The target is a GIY-YIG domain-containing protein from Janibacter.

Target sequence: MLRVQEFWVYAIEFDADWIAAKGRGTVYVGYTARTPEQRLETHRAGGRTAAAIFKVGRRRRATNLQLRMDLAVSEPNHAGPWVIEKEAMKHERKLANRLKARGYFVEVGLGKPFGATAPKPKRQRADPASSEAPKRTPRSRGTEKGMQAES

Starting nanobody, numbered sequentially along the chain: QVQLVESGGGLVQAGGSLRLSCAASGRGASSLPMGWFRQAPGKEREIVGAISSNGDSTYYADSVRGRVTISRDYAQNTVYLQMNSLKPEDTAVYYCAAGWIFRPGYVVRPRYYNYWGQGTQVTVSS

This is the structural model for those sequences.
Amino acid sequence: MLRVQEFWVYAIEFDADWIAAKGRGTVYVGYTARTPEQRLETHRAGGRTAAAIFKVGRRRRATNLQLRMDLAVSEPNHAGPWVIEKEAMKHERKLANRLKARGYFVEVGLGKPFGATAPKPKRQRADPASSEAPKRTPRSRGTEKGMQAES
Amino acid sequence: QVQLVESGGGLVQAGGSLRLSCAASGRGASSLPMGWFRQAPGKEREIVGAISSNGDSTYYADSVRGRVTISRDYAQNTVYLQMNSLKPEDTAVYYCAAGWIFRPGYVVRPRYYNYWGQGTQVTVSS
Repeated sequence: MLRVQEFWVYAIEFDADWIAAKGRGTVYVGYTARTPEQRLETHRAGGRTAAAIFKVGRRRRATNLQLRMDLAVSEPNHAGPWVIEKEAMKHERKLANRLKARGYFVEVGLGKPFGATAPKPKRQRADPASSEAPKRTPRSRGTEKGMQAES
Repeated sequence: QVQLVESGGGLVQAGGSLRLSCAASGRGASSLPMGWFRQAPGKEREIVGAISSNGDSTYYADSVRGRVTISRDYAQNTVYLQMNSLKPEDTAVYYCAAGWIFRPGYVVRPRYYNYWGQGTQVTVSS
């Protein structure tokens, strides 16, 4: 029987002592083709596939990561599961915007869709510094297992 | 992170009533969709009923329709399963569970529940 790929949108609350105006808290919003718990452990480990703010050795490394799926499932539910990667990416953005509106400081994963066509010029024009991730945004394209699209 | 503890199980005569409680702890536990499942000896774990995160929607399996009610107490972070008109075939271990989705087709499937209690035994005698 064919397996249907599922994607989950998640939120992680973290500590970042360099962020002065935290509001209701500091949260990271991402999506994953695995489980939110597995993605959390990847971020906690801080290796090469973790989001940049969680990587070991960074000068400004966030710590004390806690999964906050309660923030993702509140109405409307953005957590999923989603069976289309672009839908998960859309809900990732919606969740991030909702949490900003509710007073959180929000960091967002900006993973590229796996197997997507080359980025359109407007995405690169919107970042004139020539970098797709000038702010060290996470690069959570899940190629380490050959099937992970996540942020 | 989220922890669930059931209570209220025991021995009851057929026709009787019993209320199970599920105390939830952990940050955000009160905002999760919740379900009650049961497992009789030799059988697969099956849905009894479920309740949405805000309490506005419920689901009940046909086998218990009209005999059970699920409710939430947000102040005590507790979900209840009120069971009435109990029958010997209701004998099972009852589990509460919390997940991330309350949607048709998903609420009945154990795989979409991420946190589980240890279970409480309900025994209905004739």

All structures and outcomes here are computed predictions, not measurements.

## Trial 1: R103Y

Binder R103, in CDR3, only grazes target G80, P81 and W82. Following R103Y, the binder is predicted to bind more weakly. The tyrosine finds no lasting contact, perhaps because its rigid ring cannot follow this target loop as arginine can. The starting design remains the running best.

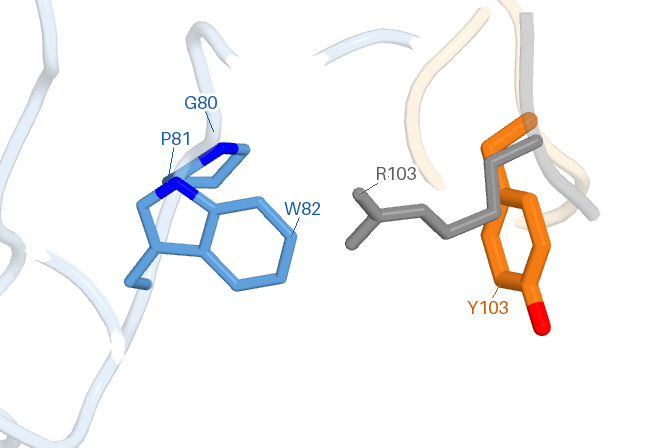
R103Y beside target G80, P81 and W82, with the old side chain gray, the new one orange and target residues blue. These views use one predicted model apiece and draw its polar contacts as dashes; the text counts only contacts that most of the models share.

## Trial 2: R103L and R111Q

Leucine now replaces binder R103, while R111Q replaces the CDR3 arginine that forms a salt bridge with target E6. With both in place, the modelled binder appears to fall far short of the running best. No reliable pose emerges. Losing the charge opposite E6 is a plausible cause, but the two substitutions cannot be separated.

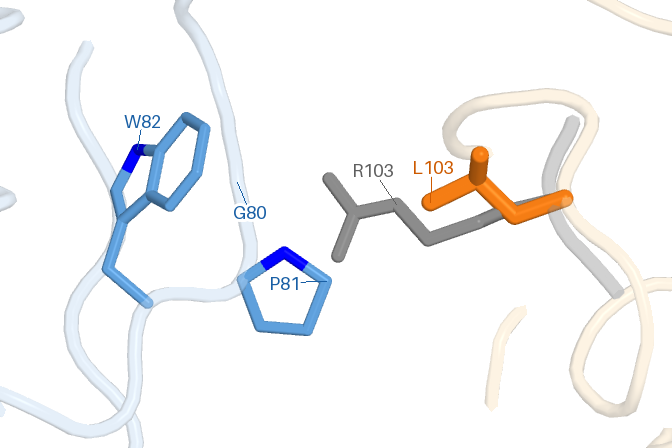
R103L laid onto the earlier design's pose, near target G80, P81 and W82.

## Trial 3: W100Y and N114F

Both positions are in CDR3. Binder W100 rests against target W8, P36, E37, M69 and V73, with a backbone hydrogen bond to N77, while binder N114 just brushes target E37. Given W100Y and N114F, the binder is expected to bind better, and this becomes the running best.

Y100 keeps the tryptophan's contacts and adds a hydrogen bond to target E37. A ring tipped with a hydroxyl seems suited to this greasy patch with an acid at its edge. Binder F114 lies against target W8 and T35. Elsewhere, binder Y115 gains a hydrogen bond to target E37, binder L32 meets target M69, and binder R111 approaches the like-charged target R3. This trial alone cannot credit either substitution.

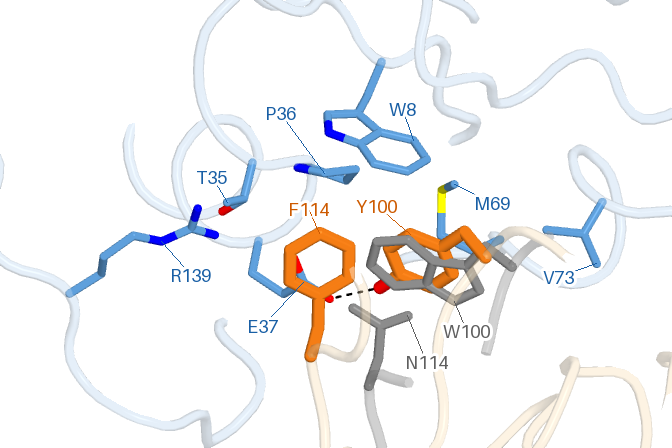
W100Y and N114F among target W8, T35, P36, E37, M69 and V73.

## Trial 4: R27I and Y112K

Binder R27, in CDR1, forms a salt bridge with target E13 and leans on R68 despite their like charges. Binder Y112, in CDR3, hydrogen-bonds to target E6 and packs against E6, W8 and P81. The pair R27I and Y112K is predicted to be unfavorable for binding, and is dropped.

I27 touches target Q66 and R68 but cannot pair with E13. K112 forms a salt bridge with target E6, while binder R111 loses its own. The binder thus appears to trade one E6 partner for another while giving up aromatic packing and the link to E13.

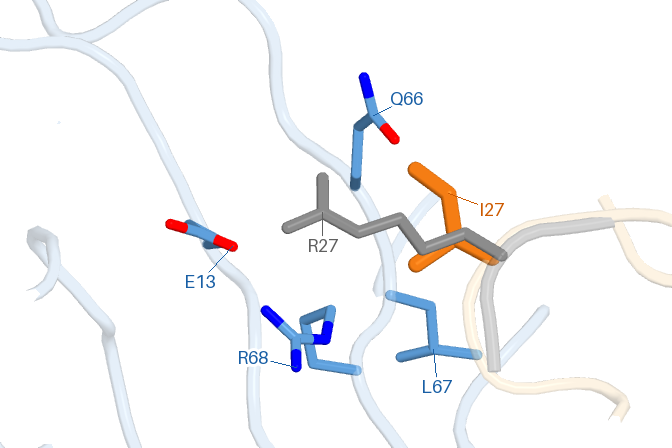
R27I near target E13, Q66, L67 and R68.

## Trial 5: Y106S

Binder Y106, in CDR3, sits against target P81. Following Y106S, predicted binding is much weaker, so tyrosine stays. Serine makes no persistent contact. Aromatic rings pack well against proline, and serine is probably too small to replace that surface.

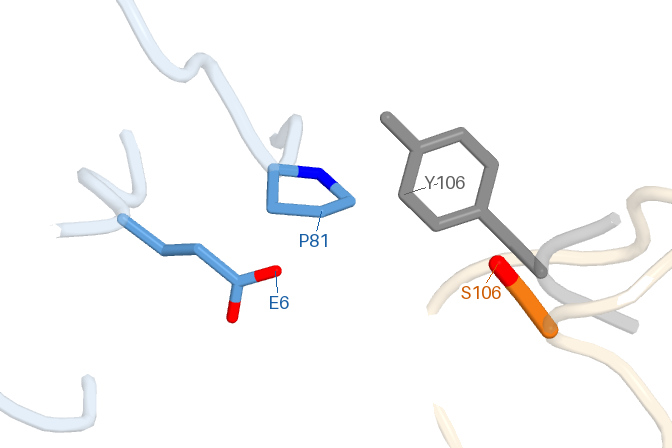
Y106S with target E6 and P81.

## Trial 6: R111H and Y112R

Binder R111 pairs with target E6 close to R3, and binder Y112 hydrogen-bonds to E6 while touching W8 and P81. With R111H and Y112R, the binder appears in the model to badly underperform the running best.

H111, shorter and mostly uncharged, holds no steady contact. R112 takes over the salt bridge to target E6 without the tyrosine's packing, and binder Y115 stops packing against target E37. As in trial 4, a positive charge at 112 does not seem to make up for what is lost. Neither substitution is kept.

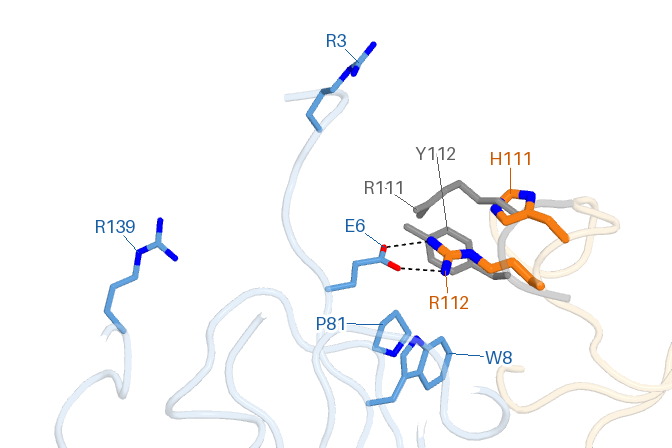
R111H and Y112R around target R3, E6, W8 and P81.

## Trial 7: G28P and F114Y

Binder G28, in CDR1, hardly reaches target D70, and binder F114 lies against target W8 and T35. If given G28P and F114Y, the binder is predicted to bind much worse, so both are discarded.

P28 packs against target D70, and Y114 keeps W8 but loses T35. These small changes do not explain so large a drop. Proline may strain CDR1, or the added hydroxyl may fit poorly.

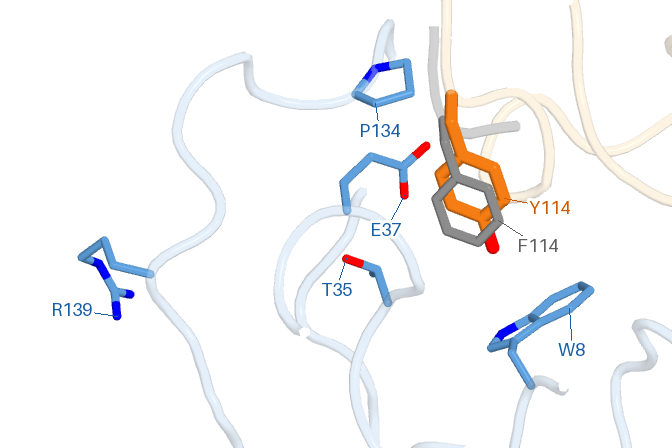
F114Y near target W8, T35 and E37.

## Trial 8: Y100W

This restores the original tryptophan while keeping F114. Binder Y100 occupies the patch around target W8, M69 and V73 and hydrogen-bonds to E37. Y100W is computed to be strongly unfavorable for binding.

W100 retains most of the packing and the backbone bond to target N77, but loses E37 altogether. Binder L32 picks up target D70, and binder R111 moves away from target R3, without rescuing the result. This points to tyrosine as the useful part of trial 3, and it stays.

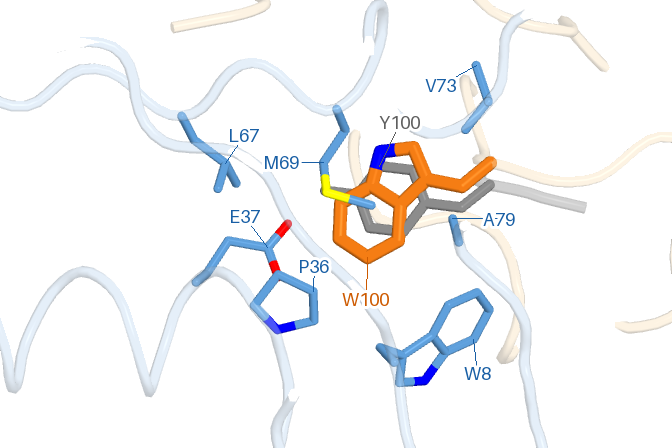
Y100W among target W8, P36, E37, M69 and V73.

## Trial 9: D56R

Binder D56, in CDR2, has no stable contact with the target. Following D56R, the binder is predicted to bind more strongly and becomes the running best. The arginine makes no stable contact either, so direct interactions do not explain the gain. An effect on loop shape or longer-range electrostatics is possible, but speculative.

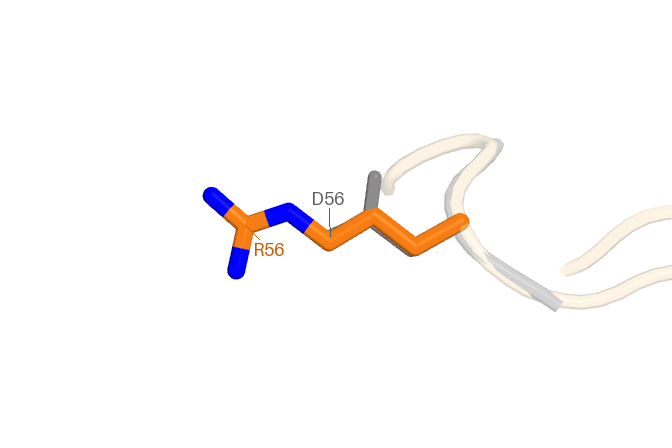
D56R, with no target residue close enough to draw.

## Trial 10: Y100R

Binder Y100 packs against target W8, P36, E37, M69 and V73, and hydrogen-bonds to E37. With Y100R in place, the modelled binder appears far weaker than the running best, which stands. There is no trustworthy pose to inspect. Arginine could in principle pair with target E37, but its charge probably suits the otherwise hydrophobic patch poorly.

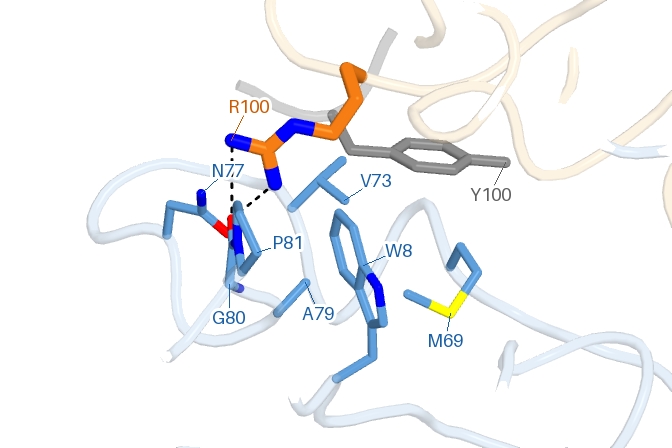
Y100R with target W8, M69, V73, N77 and P81.

## Trial 11: Y100M

Methionine replaces the same binder tyrosine, whose ring meets the patch around target W8 and whose backbone bonds to N77. If given Y100M, the binder is expected to bind much worse, so Y100 remains.

M100 touches only target W8 and V73, and the hydrogen bonds to E37 and N77 disappear. Binder L32, P33 and I101 lose target M69, V73 and P81, respectively, while new contacts form with target Q66, D70 and P36. The interface seems to shift, suggesting that hydrophobicity alone cannot hold it in place.

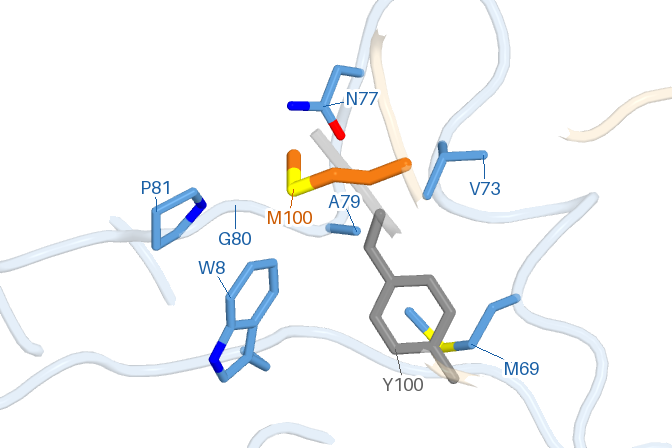
Y100M with target W8, M69, V73, N77 and P81.

## Trial 12: F114N

This returns position 114 to its starting residue. In the running best, binder F114 touches target W8, T35 and E37. F114N is predicted to be favorable for binding and is carried forward with Y100 and R56.

N114 gives up the ring's packing and hydrogen-bonds to target E37. Alongside Y100, a small polar donor apparently serves this acidic spot better than hydrophobic bulk. The phenylalanine was probably a passenger in trial 3.

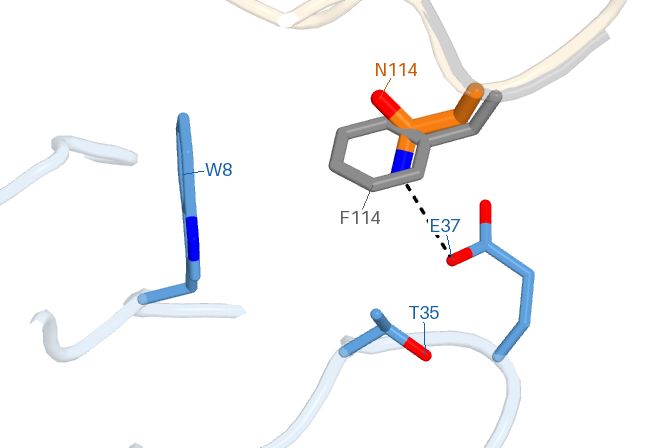
F114N beside target W8, T35 and E37.

## Trial 13: Y100W

Tryptophan is tried again, now with R56 and N114 present, in place of the binder tyrosine that hydrogen-bonds to target E37. Following Y100W, predicted binding is much weaker, and the running best is unchanged.

W100 covers the same patch and even reaches target L67, but makes no hydrogen bond to E37. Binder Y115 also loses target E37, and binder L32 loses target M69. The larger ring may displace its neighbors, and its extra reach does not appear to compensate.

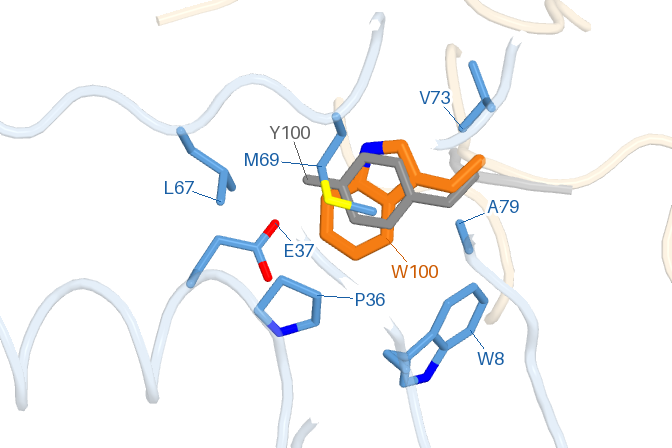
Y100W among target W8, P36, E37, L67, M69 and V73.

## Trial 14: Y100W and N114F

Binder Y100 and N114 both hydrogen-bond to target E37. With Y100W and N114F in place, the binder appears in the model to trail the running best by a wide margin, and the pair is dropped.

W100 keeps target W8, P36, M69, V73 and N77, while F114 touches only W8. Neither engages E37, which likely contributes to the loss. This is the trial 8 variant plus R56, so that arginine does not seem to offset the change.

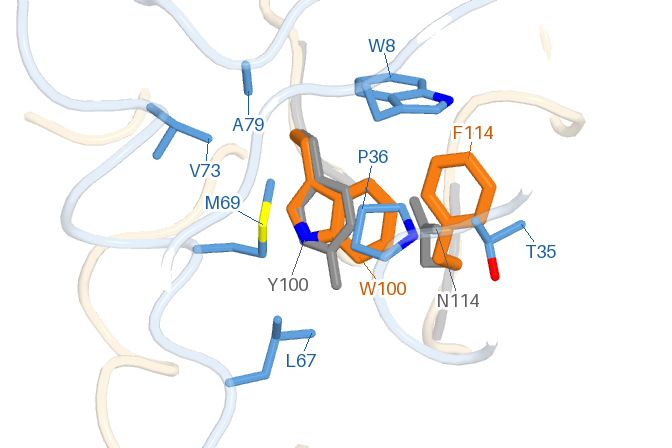
Y100W and N114F around target W8, T35, P36, M69 and V73.

## Trial 15: Y100P

Binder Y100 uses its ring for packing, its hydroxyl for target E37 and its backbone for target N77. If given Y100P, the binder is predicted to bind far worse, so tyrosine is retained. No convincing pose is found. Proline removes the aromatic ring, the hydroxyl and the backbone NH, and may also distort CDR3.

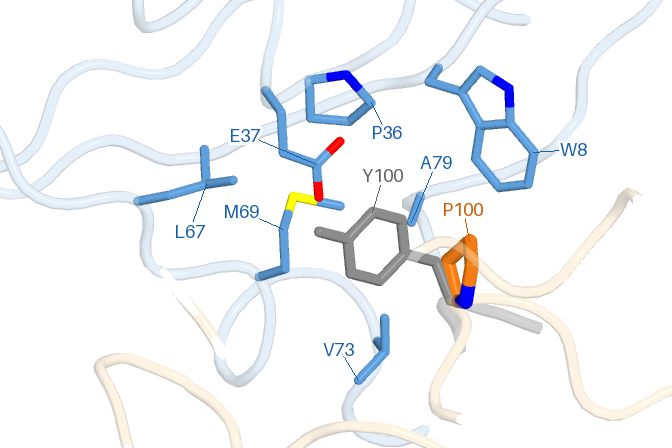
Y100P laid onto the earlier design's pose, among target W8, P36, E37, M69 and V73.

## Trial 16: P110E

Binder P110, in CDR3, makes no consistent target contact. P110E is computed to be strongly unfavorable for binding and is not kept. The glutamate finds no partner, and binder Y106 loses its packing against target P81. The proline may hold CDR3 in the shape that presents Y106, though adding an acid next to binder R111 could also matter.

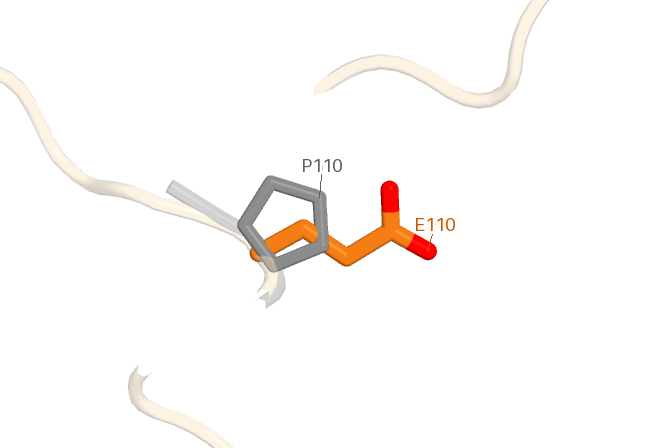
P110E, with no target residue near enough to show.

## What this target wants from a binder

The best design overall comes from trial 12. It differs from the start only by D56R and W100Y, and is predicted to bind far better, with a confidently modelled interface.

Final sequence: QVQLVESGGGLVQAGGSLRLSCAASGRGASSLPMGWFRQAPGKEREIVGAISSNGRSTYYADSVRGRVTISRDYAQNTVYLQMNSLKPEDTAVYYCAAGYIFRPGYVVRPRYYNYWGQGTQVTVSS

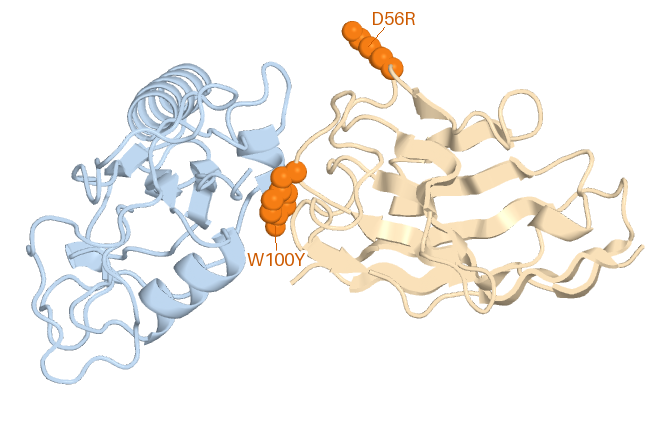
The final complex, with the target pale blue, the binder pale orange and side chains that differ from the start as orange spheres.

Above all, the predictions favor tyrosine at binder position 100, with its ring against target W8, P36, M69 and V73 and its hydroxyl at E37. Binder N114 and Y115 add hydrogen bonds to that same acid. They also favor an aromatic ring at binder 106 against target P81, which binder I101 touches too.

Binder R111 and Y112 supply a positive charge and a hydrogen-bonding ring at target E6, and binder R27 pairs with target E13. These look worth keeping, although each was only changed alongside another residue. Binder L32, P33 and N54 meet target M69, V73 and E75 but were not varied. Binder R56, R103 and P110 are preferred to the alternatives tried, despite little or no direct contact.

The predictions argue against tryptophan, arginine, methionine or proline at binder 100, serine at 106, and phenylalanine in place of N114. They also discourage giving up the ring at 112 for a positive charge, or assuming that a loop residue is free to change because it does not touch the target.